The target is osmotically-inducible protein Y from Betaproteobacteria.

Target sequence: MNGSRTIKRYGAATALLACMSLGVLGGCASNDPRRSVAESVDDAAITAKVKAALVGDPELKASDINVETVQGVVQLSGFVSSAESVATAATVARTVKGVKSVRNDLRLK

Starting antibody Fv, with heavy (HC) and light (LC) chains each numbered sequentially: VH: QVQLQESGPGLVKPSETLSLTCTVSGFSISKNLWHWVRQAPGKGLEWLGVIRGSGFTHYNTPFTSRLTISVDTSKNQFSLKLSSVTAADTAVYYCARAKYSPIDHWGQGTLVTVSS VL: EIVLTQSPDFQSVTPKEKVTITCRASQSINFLLHWYQQKPDQSPKLLIKHASELASGIPSRFSGSGSGTDFTLTINSLEAEDAATYYCQQDNQYPFTFGQGTKLEIK

Predicted complex (target, then binder):
Amino acid sequence: MNGSRTIKRYGAATALLACMSLGVLGGCASNDPRRSVAESVDDAAITAKVKAALVGDPELKASDINVETVQGVVQLSGFVSSAESVATAATVARTVKGVKSVRNDLRLK
Amino acid sequence: QVQLQESGPGLVKPSETLSLTCTVSGFSISKNLWHWVRQAPGKGLEWLGVIRGSGFTHYNTPFTSRLTISVDTSKNQFSLKLSSVTAADTAVYYCARAKYSPIDHWGQGTLVTVSS
Amino acid sequence: EIVLTQSPDFQSVTPKEKVTITCRASQSINFLLHWYQQKPDQSPKLLIKHASELASGIPSRFSGSGSGTDFTLTINSLEAEDAATYYCQQDNQYPFTFGQGTKLEIK
């Protein structure tokens, strides 16, 4: 029967409704399978660019910063040695192409 | 020593484009973060947006459709264009600089009045 | 968007007294909270960066404290030149936002 396999189409339609009922916070395109794959590849590229930018910044010394990216949202976690380094890391990440927002979960050592 | 100076017309007609330039001395515009902030008469400070010297921009949400910030590296300047202005856009406009965080240098500010 | 709420909106204070101004963020901003002083017809001036670090050239009577959502600016012995409006500002995330300001008058 078509009930369980049409659930894939329910899932797409439900995701569109959830996107709309969330007040377009996440955007409607987030449920497109091709778009989701393209966003996942873009997220890996964003993570790599953010990591490279952090490593190359002369103001960030001996920092152990973890970078994860989901749909353009970059999460920074780990430990840094100063308040200035927390601010610098977030600023560097926010200015990388493709970054929509930064969640700054960095802590002082 | 970093110095910032705003310039542009002090009077702009409604529905037209407000255009300001910030001239930067003491630092290369191609580095750092360059901000526009405004203050309506008798009101608080409102952040408009930022440009990194290489062209990255971010605009405050209400302005995303009307605001453009750009850089002219040959003149060491960055600029603001705000389209479709109304009386609500009357304010003192400041340009400002940050290395990363926080904003630590401000221009003198220029009053722009939107009036017929 | 992060809302910064300052308290009080206005305060009239005798010279030499201690003044405390608070800033509350609608969600955690770590310690990415800065204080500015603005005198009439002047540009804002950085006082405190990253919650507690005195900016260059700022008198030691100014101090800042806090992290997360609750922040305080303290002026230990108020001087006549401290009559100004004081703003907190966050740059933890876009859009950057300012508090509504605290106007300080001196008798």

All structures and effects on binding described here are computed, not measured.

Round 1 tests HC L33F in CDR-H1, where the leucine only grazes target T91 and T95. The modelled interaction gets much stronger, and the variant becomes the running best. The phenylalanine packs against both threonines, probably filling space beside the target helix. This comes despite HC R52 losing its hydrogen bond and packing with target T95, and HC Y100 its backbone hydrogen bond to target T91.

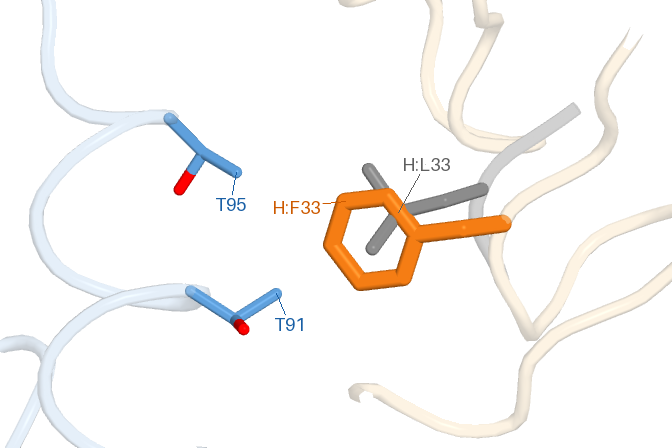
HC L33F beside target T91 and T95, with the old side chain gray, the new one orange and target residues blue. Each close-up shows one of several predicted models, with close polar atoms joined by dashes; the text follows the consensus of the predictions, so the two can differ.

Round 2 combines HC F56T + Y100E. The CDR-H2 phenylalanine rests on target R94 and T95, while the CDR-H3 tyrosine hydrogen-bonds to target D57 and packs against D57, E59, T88, T91 and V92. The predicted loss is large. The variant cannot be placed reliably. Removing two rings and bringing a negative charge near acidic residues may both contribute.

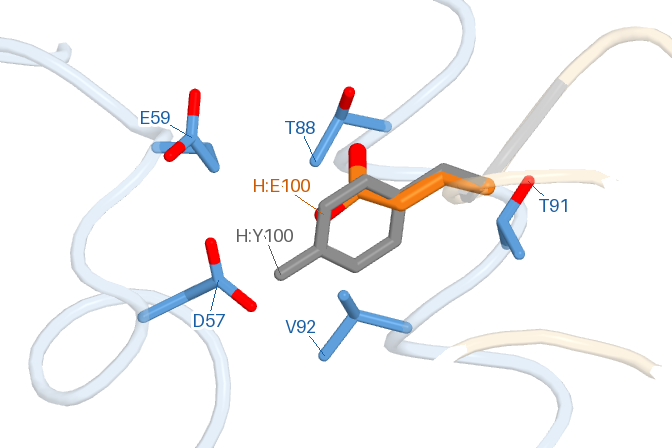
HC Y100E, overlaid on the earlier design's pose, with target D57, E59, T88, T91 and V92.

In round 3, LC Y94R replaces a CDR-L3 tyrosine that lies against target R94. The variant is predicted to bind far more weakly. Its binding geometry is uncertain, but repulsion between the two arginines is a plausible cause.

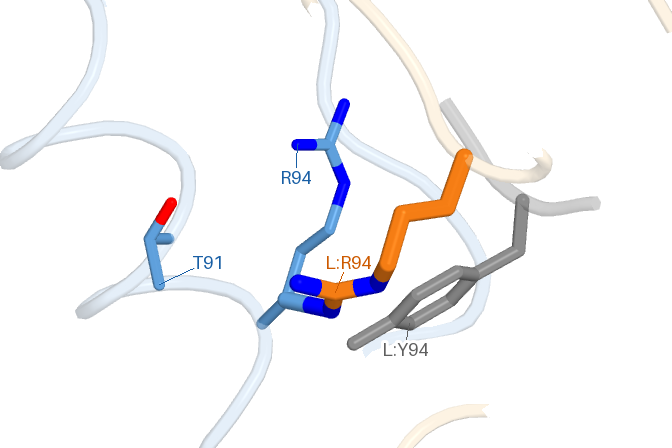
LC Y94R with target T91 and R94.

Round 4 makes HC R52K in CDR-H2, where the arginine now only brushes target T95. The variant comes out ahead in the prediction and becomes the running best. The lysine makes no persistent target contact, and LC H50 in CDR-L2 stops packing against target E84, so the contacts do not explain the gain.

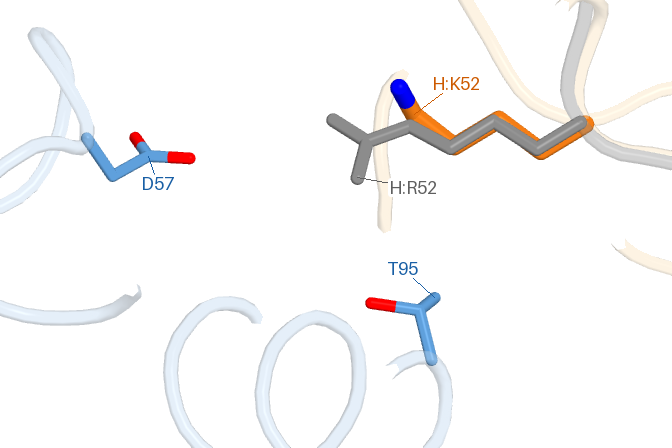
HC R52K with target D57 and T95.

Round 5 tries LC N92G, at a CDR-L3 residue whose backbone hydrogen-bonds to target R94. Predicted binding is essentially unchanged, and the mutation is not kept. Glycine makes the same bond, suggesting that the asparagine side chain adds little.

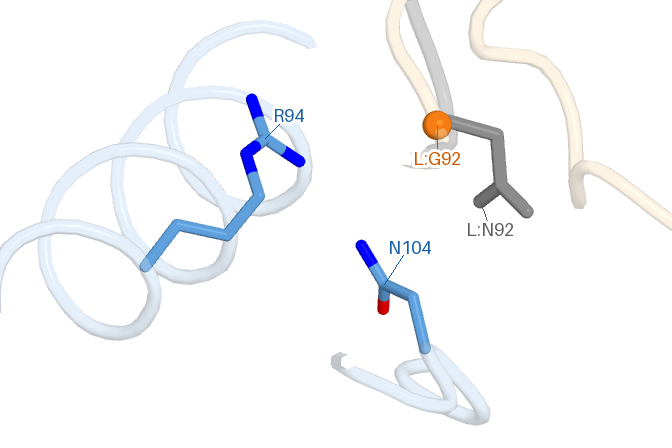
LC N92G with target R94 and N104.

Round 6 introduces HC H58D + S101D. The CDR-H2 histidine has no stable target contact, and the CDR-H3 serine lightly touches target A87 and T91. The pair underperforms badly in silico. No dependable complex emerges. Partly burying a carboxylate against uncharged helix residues could be costly, but neither mutation is tested alone.

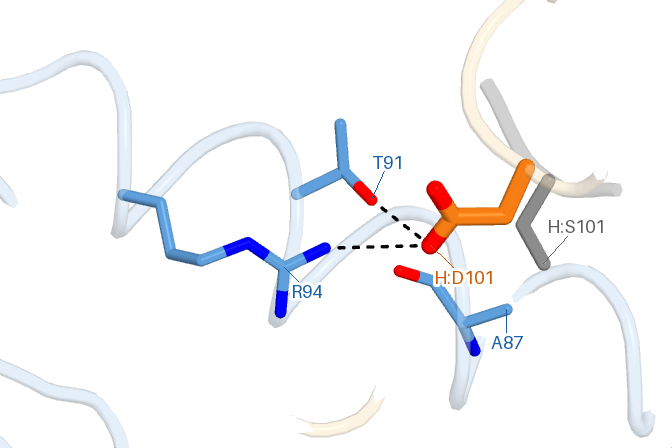
HC S101D with target A87, T91 and R94.

Round 7 pairs LC N30Q + F96L. The CDR-L1 asparagine hydrogen-bonds to the backbone of target N104 and L106, and the CDR-L3 phenylalanine packs against target R94. The modelled interaction gets weaker. Glutamine keeps those bonds and LC H50 regains target E84, but leucine has no lasting target contact. The missing ring is the likelier cause, although the pair does not isolate it.

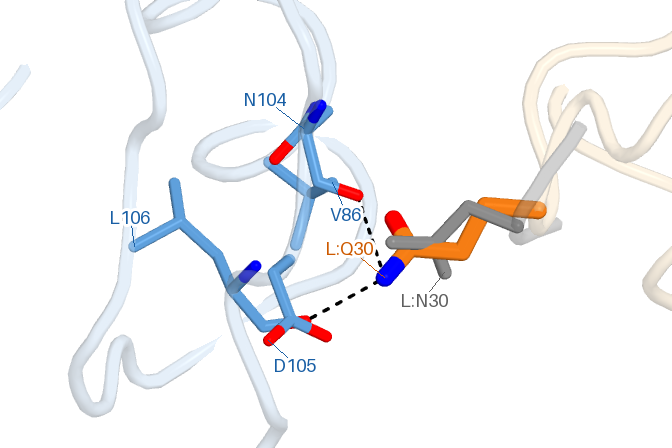
LC N30Q with target V86, N104, D105 and L106.

In round 8, HC Y100T replaces the tyrosine that bonds to target D57 and spans D57, E59, T88, T91 and V92. The result is a large predicted loss. Threonine hydrogen-bonds to target T88 and packs against T88 and T91, but appears too short to reach V92 or the acidic loop.

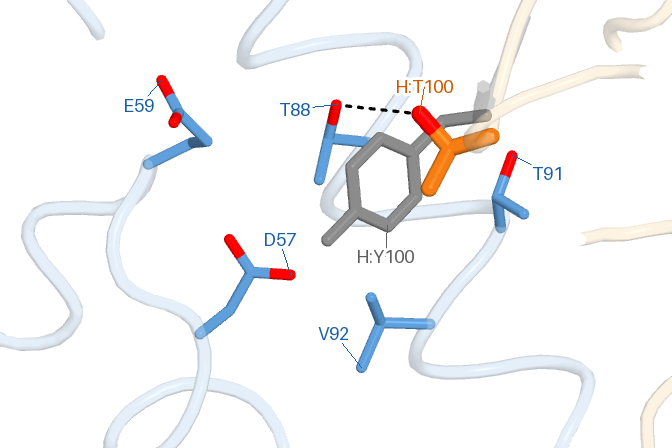
HC Y100T with target D57, E59, T88, T91 and V92.

Round 9 tests HC Y100N, at the same tyrosine bridging the target's loop and helix. This variant falls far behind the running best in the prediction. Asparagine retains only the packing against target T88 and T91, while LC H50 regains target E84. A small polar group apparently cannot replace the ring's reach and surface.

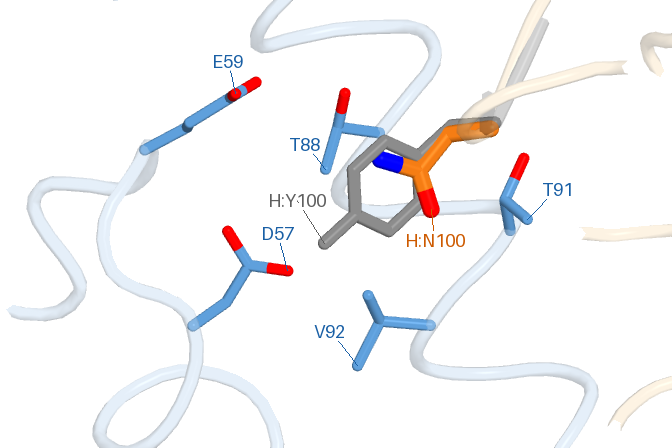
HC Y100N with target D57, E59, T88, T91 and V92.

Round 10 uses HC F33Y to add a hydroxyl to the ring lying on target T91 and T95. The prediction comes out about level, so phenylalanine stays. Tyrosine preserves the packing and adds a hydrogen bond to target T95, which may only repay the cost of taking the hydroxyl out of water.

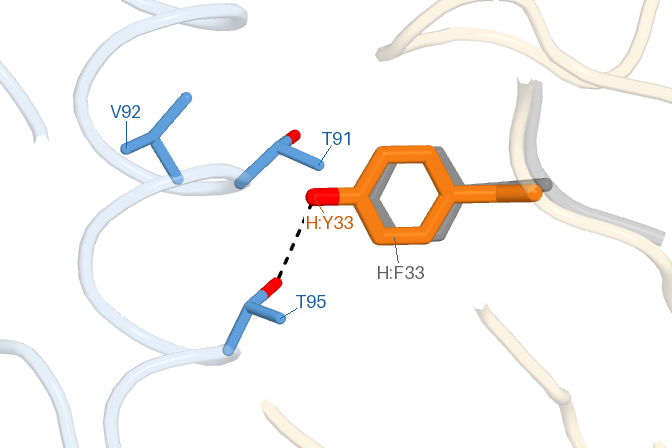
HC F33Y with target T91, V92 and T95.

Round 11 makes LC D91S in CDR-L3, where the aspartate hydrogen-bonds to target R94 through its backbone. The modelled interaction gets much weaker. That bond survives and LC H50 regains target E84, but LC F96 loses its packing against target R94. The aspartate side chain may therefore help hold the binder's loop in shape.

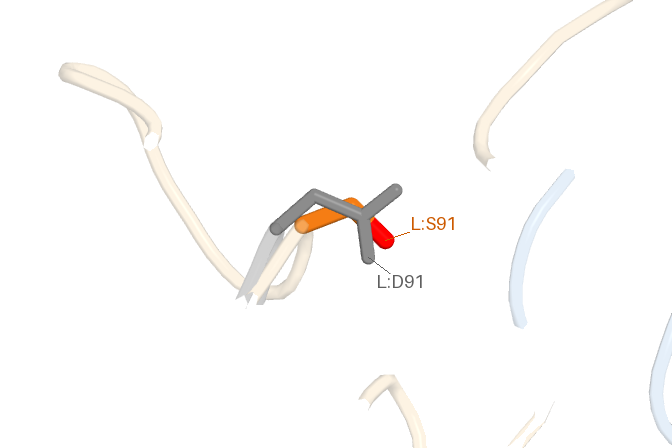
LC D91S, with no target residue close enough to be drawn.

In round 12, HC F33W enlarges the ring that contacts target T91 and T95. The variant is predicted to bind much more weakly. Tryptophan still packs against both, and LC H50 regains target E84, so the contacts offer no explanation. The larger ring may fit only with strain.

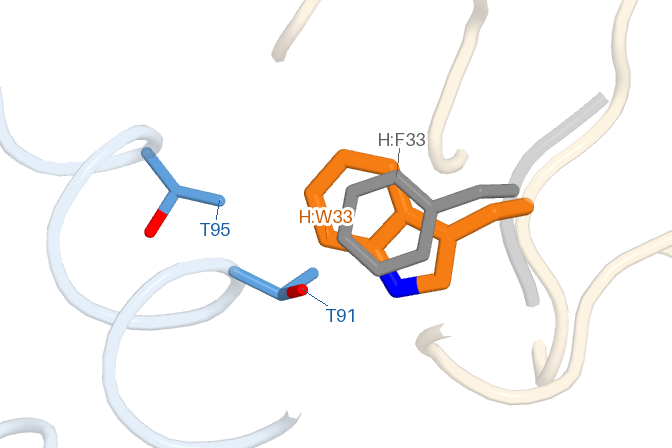
HC F33W with target T91 and T95.

Round 13 tests HC Y100F, removing the hydroxyl from the tyrosine that bonds to target D57 and covers the neighboring helix. A large predicted loss follows. The ring stays on target T88, T91 and V92, and LC H50 regains target E84, but the ring's contacts with target D57 and E59 vanish. The hydroxyl probably anchors this residue to the acidic loop.

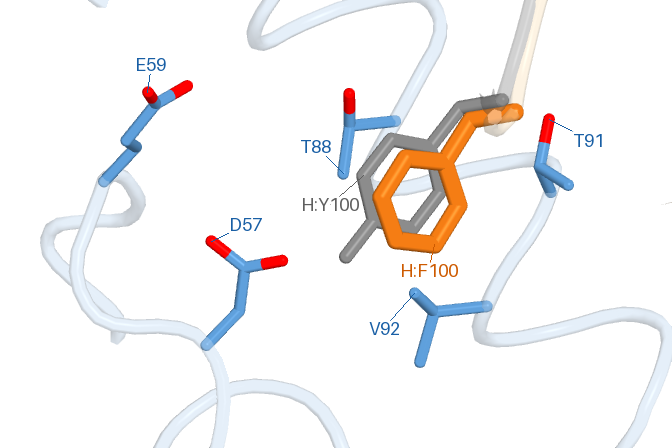
HC Y100F with target D57, E59, T88, T91 and V92.

Round 14 makes HC F33T, exchanging the ring on target T91 and T95 for a small branched side chain. It underperforms by a wide margin in silico. The complex cannot be modelled with confidence, though lost packing against the helix is a reasonable explanation.

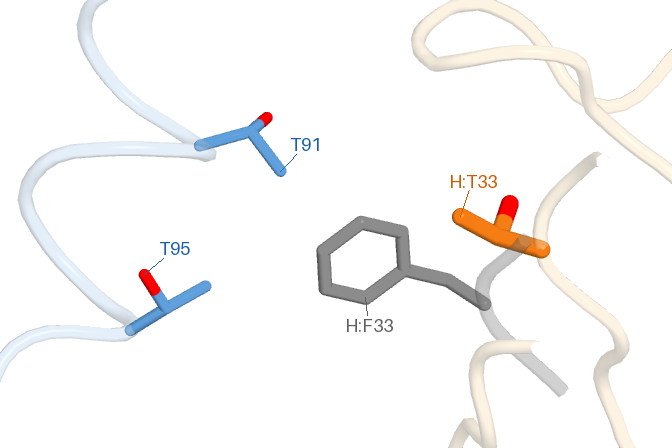
HC F33T with target T91 and T95.

In round 15, LC Y94Q puts a neutral amide in place of the ring against target R94. The variant comes out behind in the prediction. Glutamine still packs there, but a flat aromatic face probably suits the arginine's charged guanidinium group better.

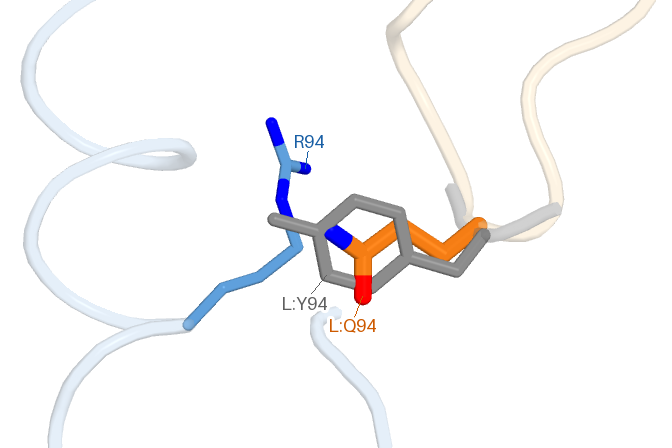
LC Y94Q with target R94.

Round 16 tries HC F33D, at the phenylalanine covering target T91 and T95. The modelled interaction weakens sharply. Aspartate merely skims target T91. HC Y100 also loses target V92, LC D91 loses its bond to target R94, and LC H50 trades target A87 for E84. A short, charged side chain here seems to unsettle the wider interface.

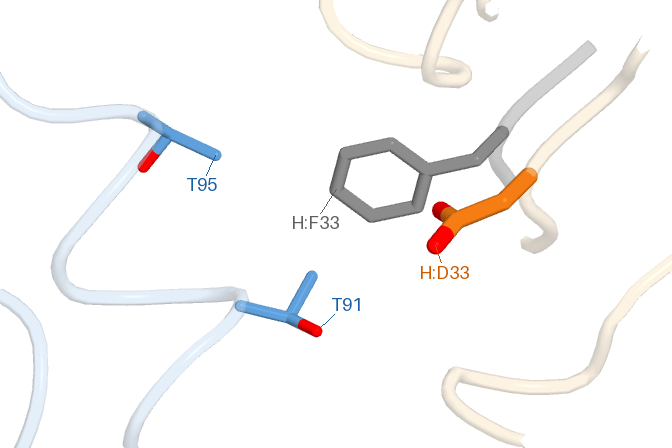
HC F33D with target T91 and T95.

Round 17 combines LC F31I + Y94F. The CDR-L1 phenylalanine contacts target A83, V86 and L108, and the tyrosine contacts target R94. The pair is predicted to bind more tightly and becomes the running best. Isoleucine keeps target A83 and V86 but not L108, the new phenylalanine stays on target R94, and LC H50 regains target E84. The light chain may sit better on the helix, but neither mutation can be credited alone, and the E84 contact also appears in variants that lose ground.

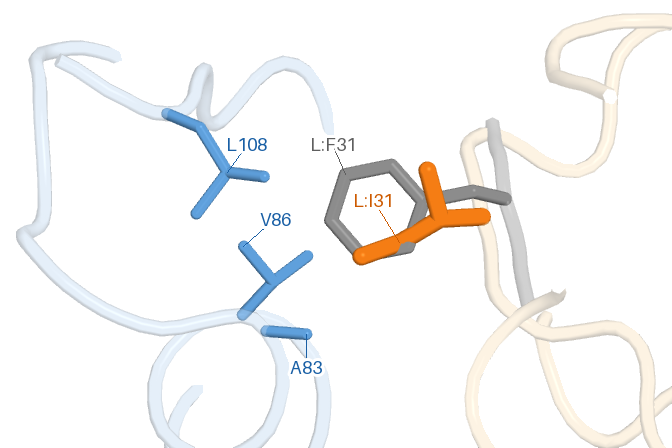
LC F31I with target A83, V86 and L108.

Round 18 introduces HC Y100R + S101G. The tyrosine links target D57 and E59 to the helix, and the serine grazes target A87 and T91. The predicted loss is large, leaving the running best unchanged. Arginine forms salt bridges with target D57 and E59 but gives up the helix, and glycine makes no steady contact. HC K99 loses its salt bridge to target E59, and HC F56 its packing against target R94. The new charge pairs apparently cannot offset these losses, and glycine may also loosen the loop.

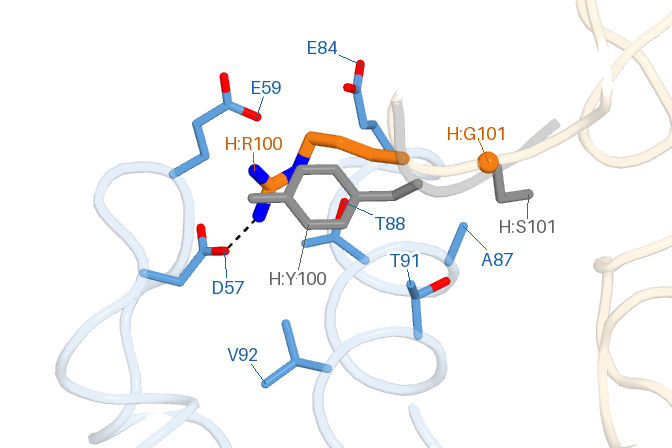
HC Y100R + S101G with target D57, E59, E84, A87, T88, T91 and V92.

The best design overall carries HC L33F + R52K and LC F31I + Y94F. It is predicted to bind far more tightly than the start, with a confidently modelled interface.

Final sequence: VH: QVQLQESGPGLVKPSETLSLTCTVSGFSISKNFWHWVRQAPGKGLEWLGVIKGSGFTHYNTPFTSRLTISVDTSKNQFSLKLSSVTAADTAVYYCARAKYSPIDHWGQGTLVTVSS VL: EIVLTQSPDFQSVTPKEKVTITCRASQSINILLHWYQQKPDQSPKLLIKHASELASGIPSRFSGSGSGTDFTLTINSLEAEDAATYYCQQDNQFPFTFGQGTKLEIK

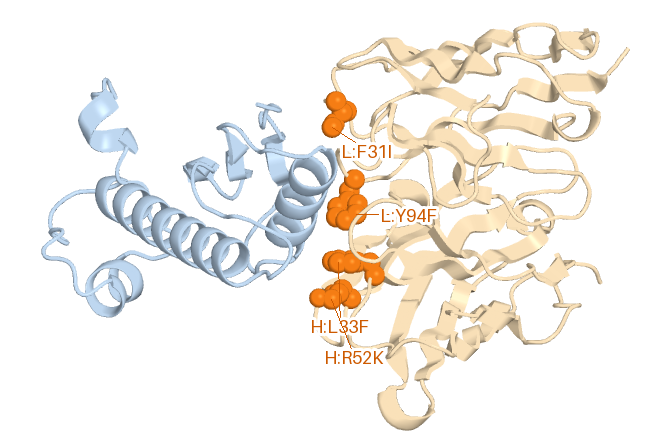
The whole final complex, with the target pale blue, the binder pale orange and side chains that differ from the start as orange spheres.

The predictions favor a binder that covers the target's helical surface from A83 to T95 with aromatic and nonpolar side chains and makes polar contacts with nearby loops. At HC 33, phenylalanine or tyrosine suits target T91 and T95. At HC 100, tyrosine is the only residue tried that engages both the helix and target D57 and E59, while HC K99 pairs with target E59. Target R94 is surrounded by rings at HC 56, LC 94 and LC 96 and by backbone hydrogen bonds from LC 91 and LC 92. Aspartate is favored over serine at LC 91, whereas LC 92 tolerates glycine. LC I31, L32 and H50 together cover target A83, E84, V86 and A87, and LC N30 bonds to the backbone of target N104 and L106. Lysine is preferred to arginine at HC 52, for no evident structural reason.

The predictions disfavor smaller residues or tryptophan at HC 33, loss of the ring or hydroxyl at HC 100, arginine or glutamine at LC 94, and paired aspartates at HC 58 and HC 101. An added hydrogen bond or salt bridge does not by itself bring a predicted gain, particularly when existing packing is given up for it.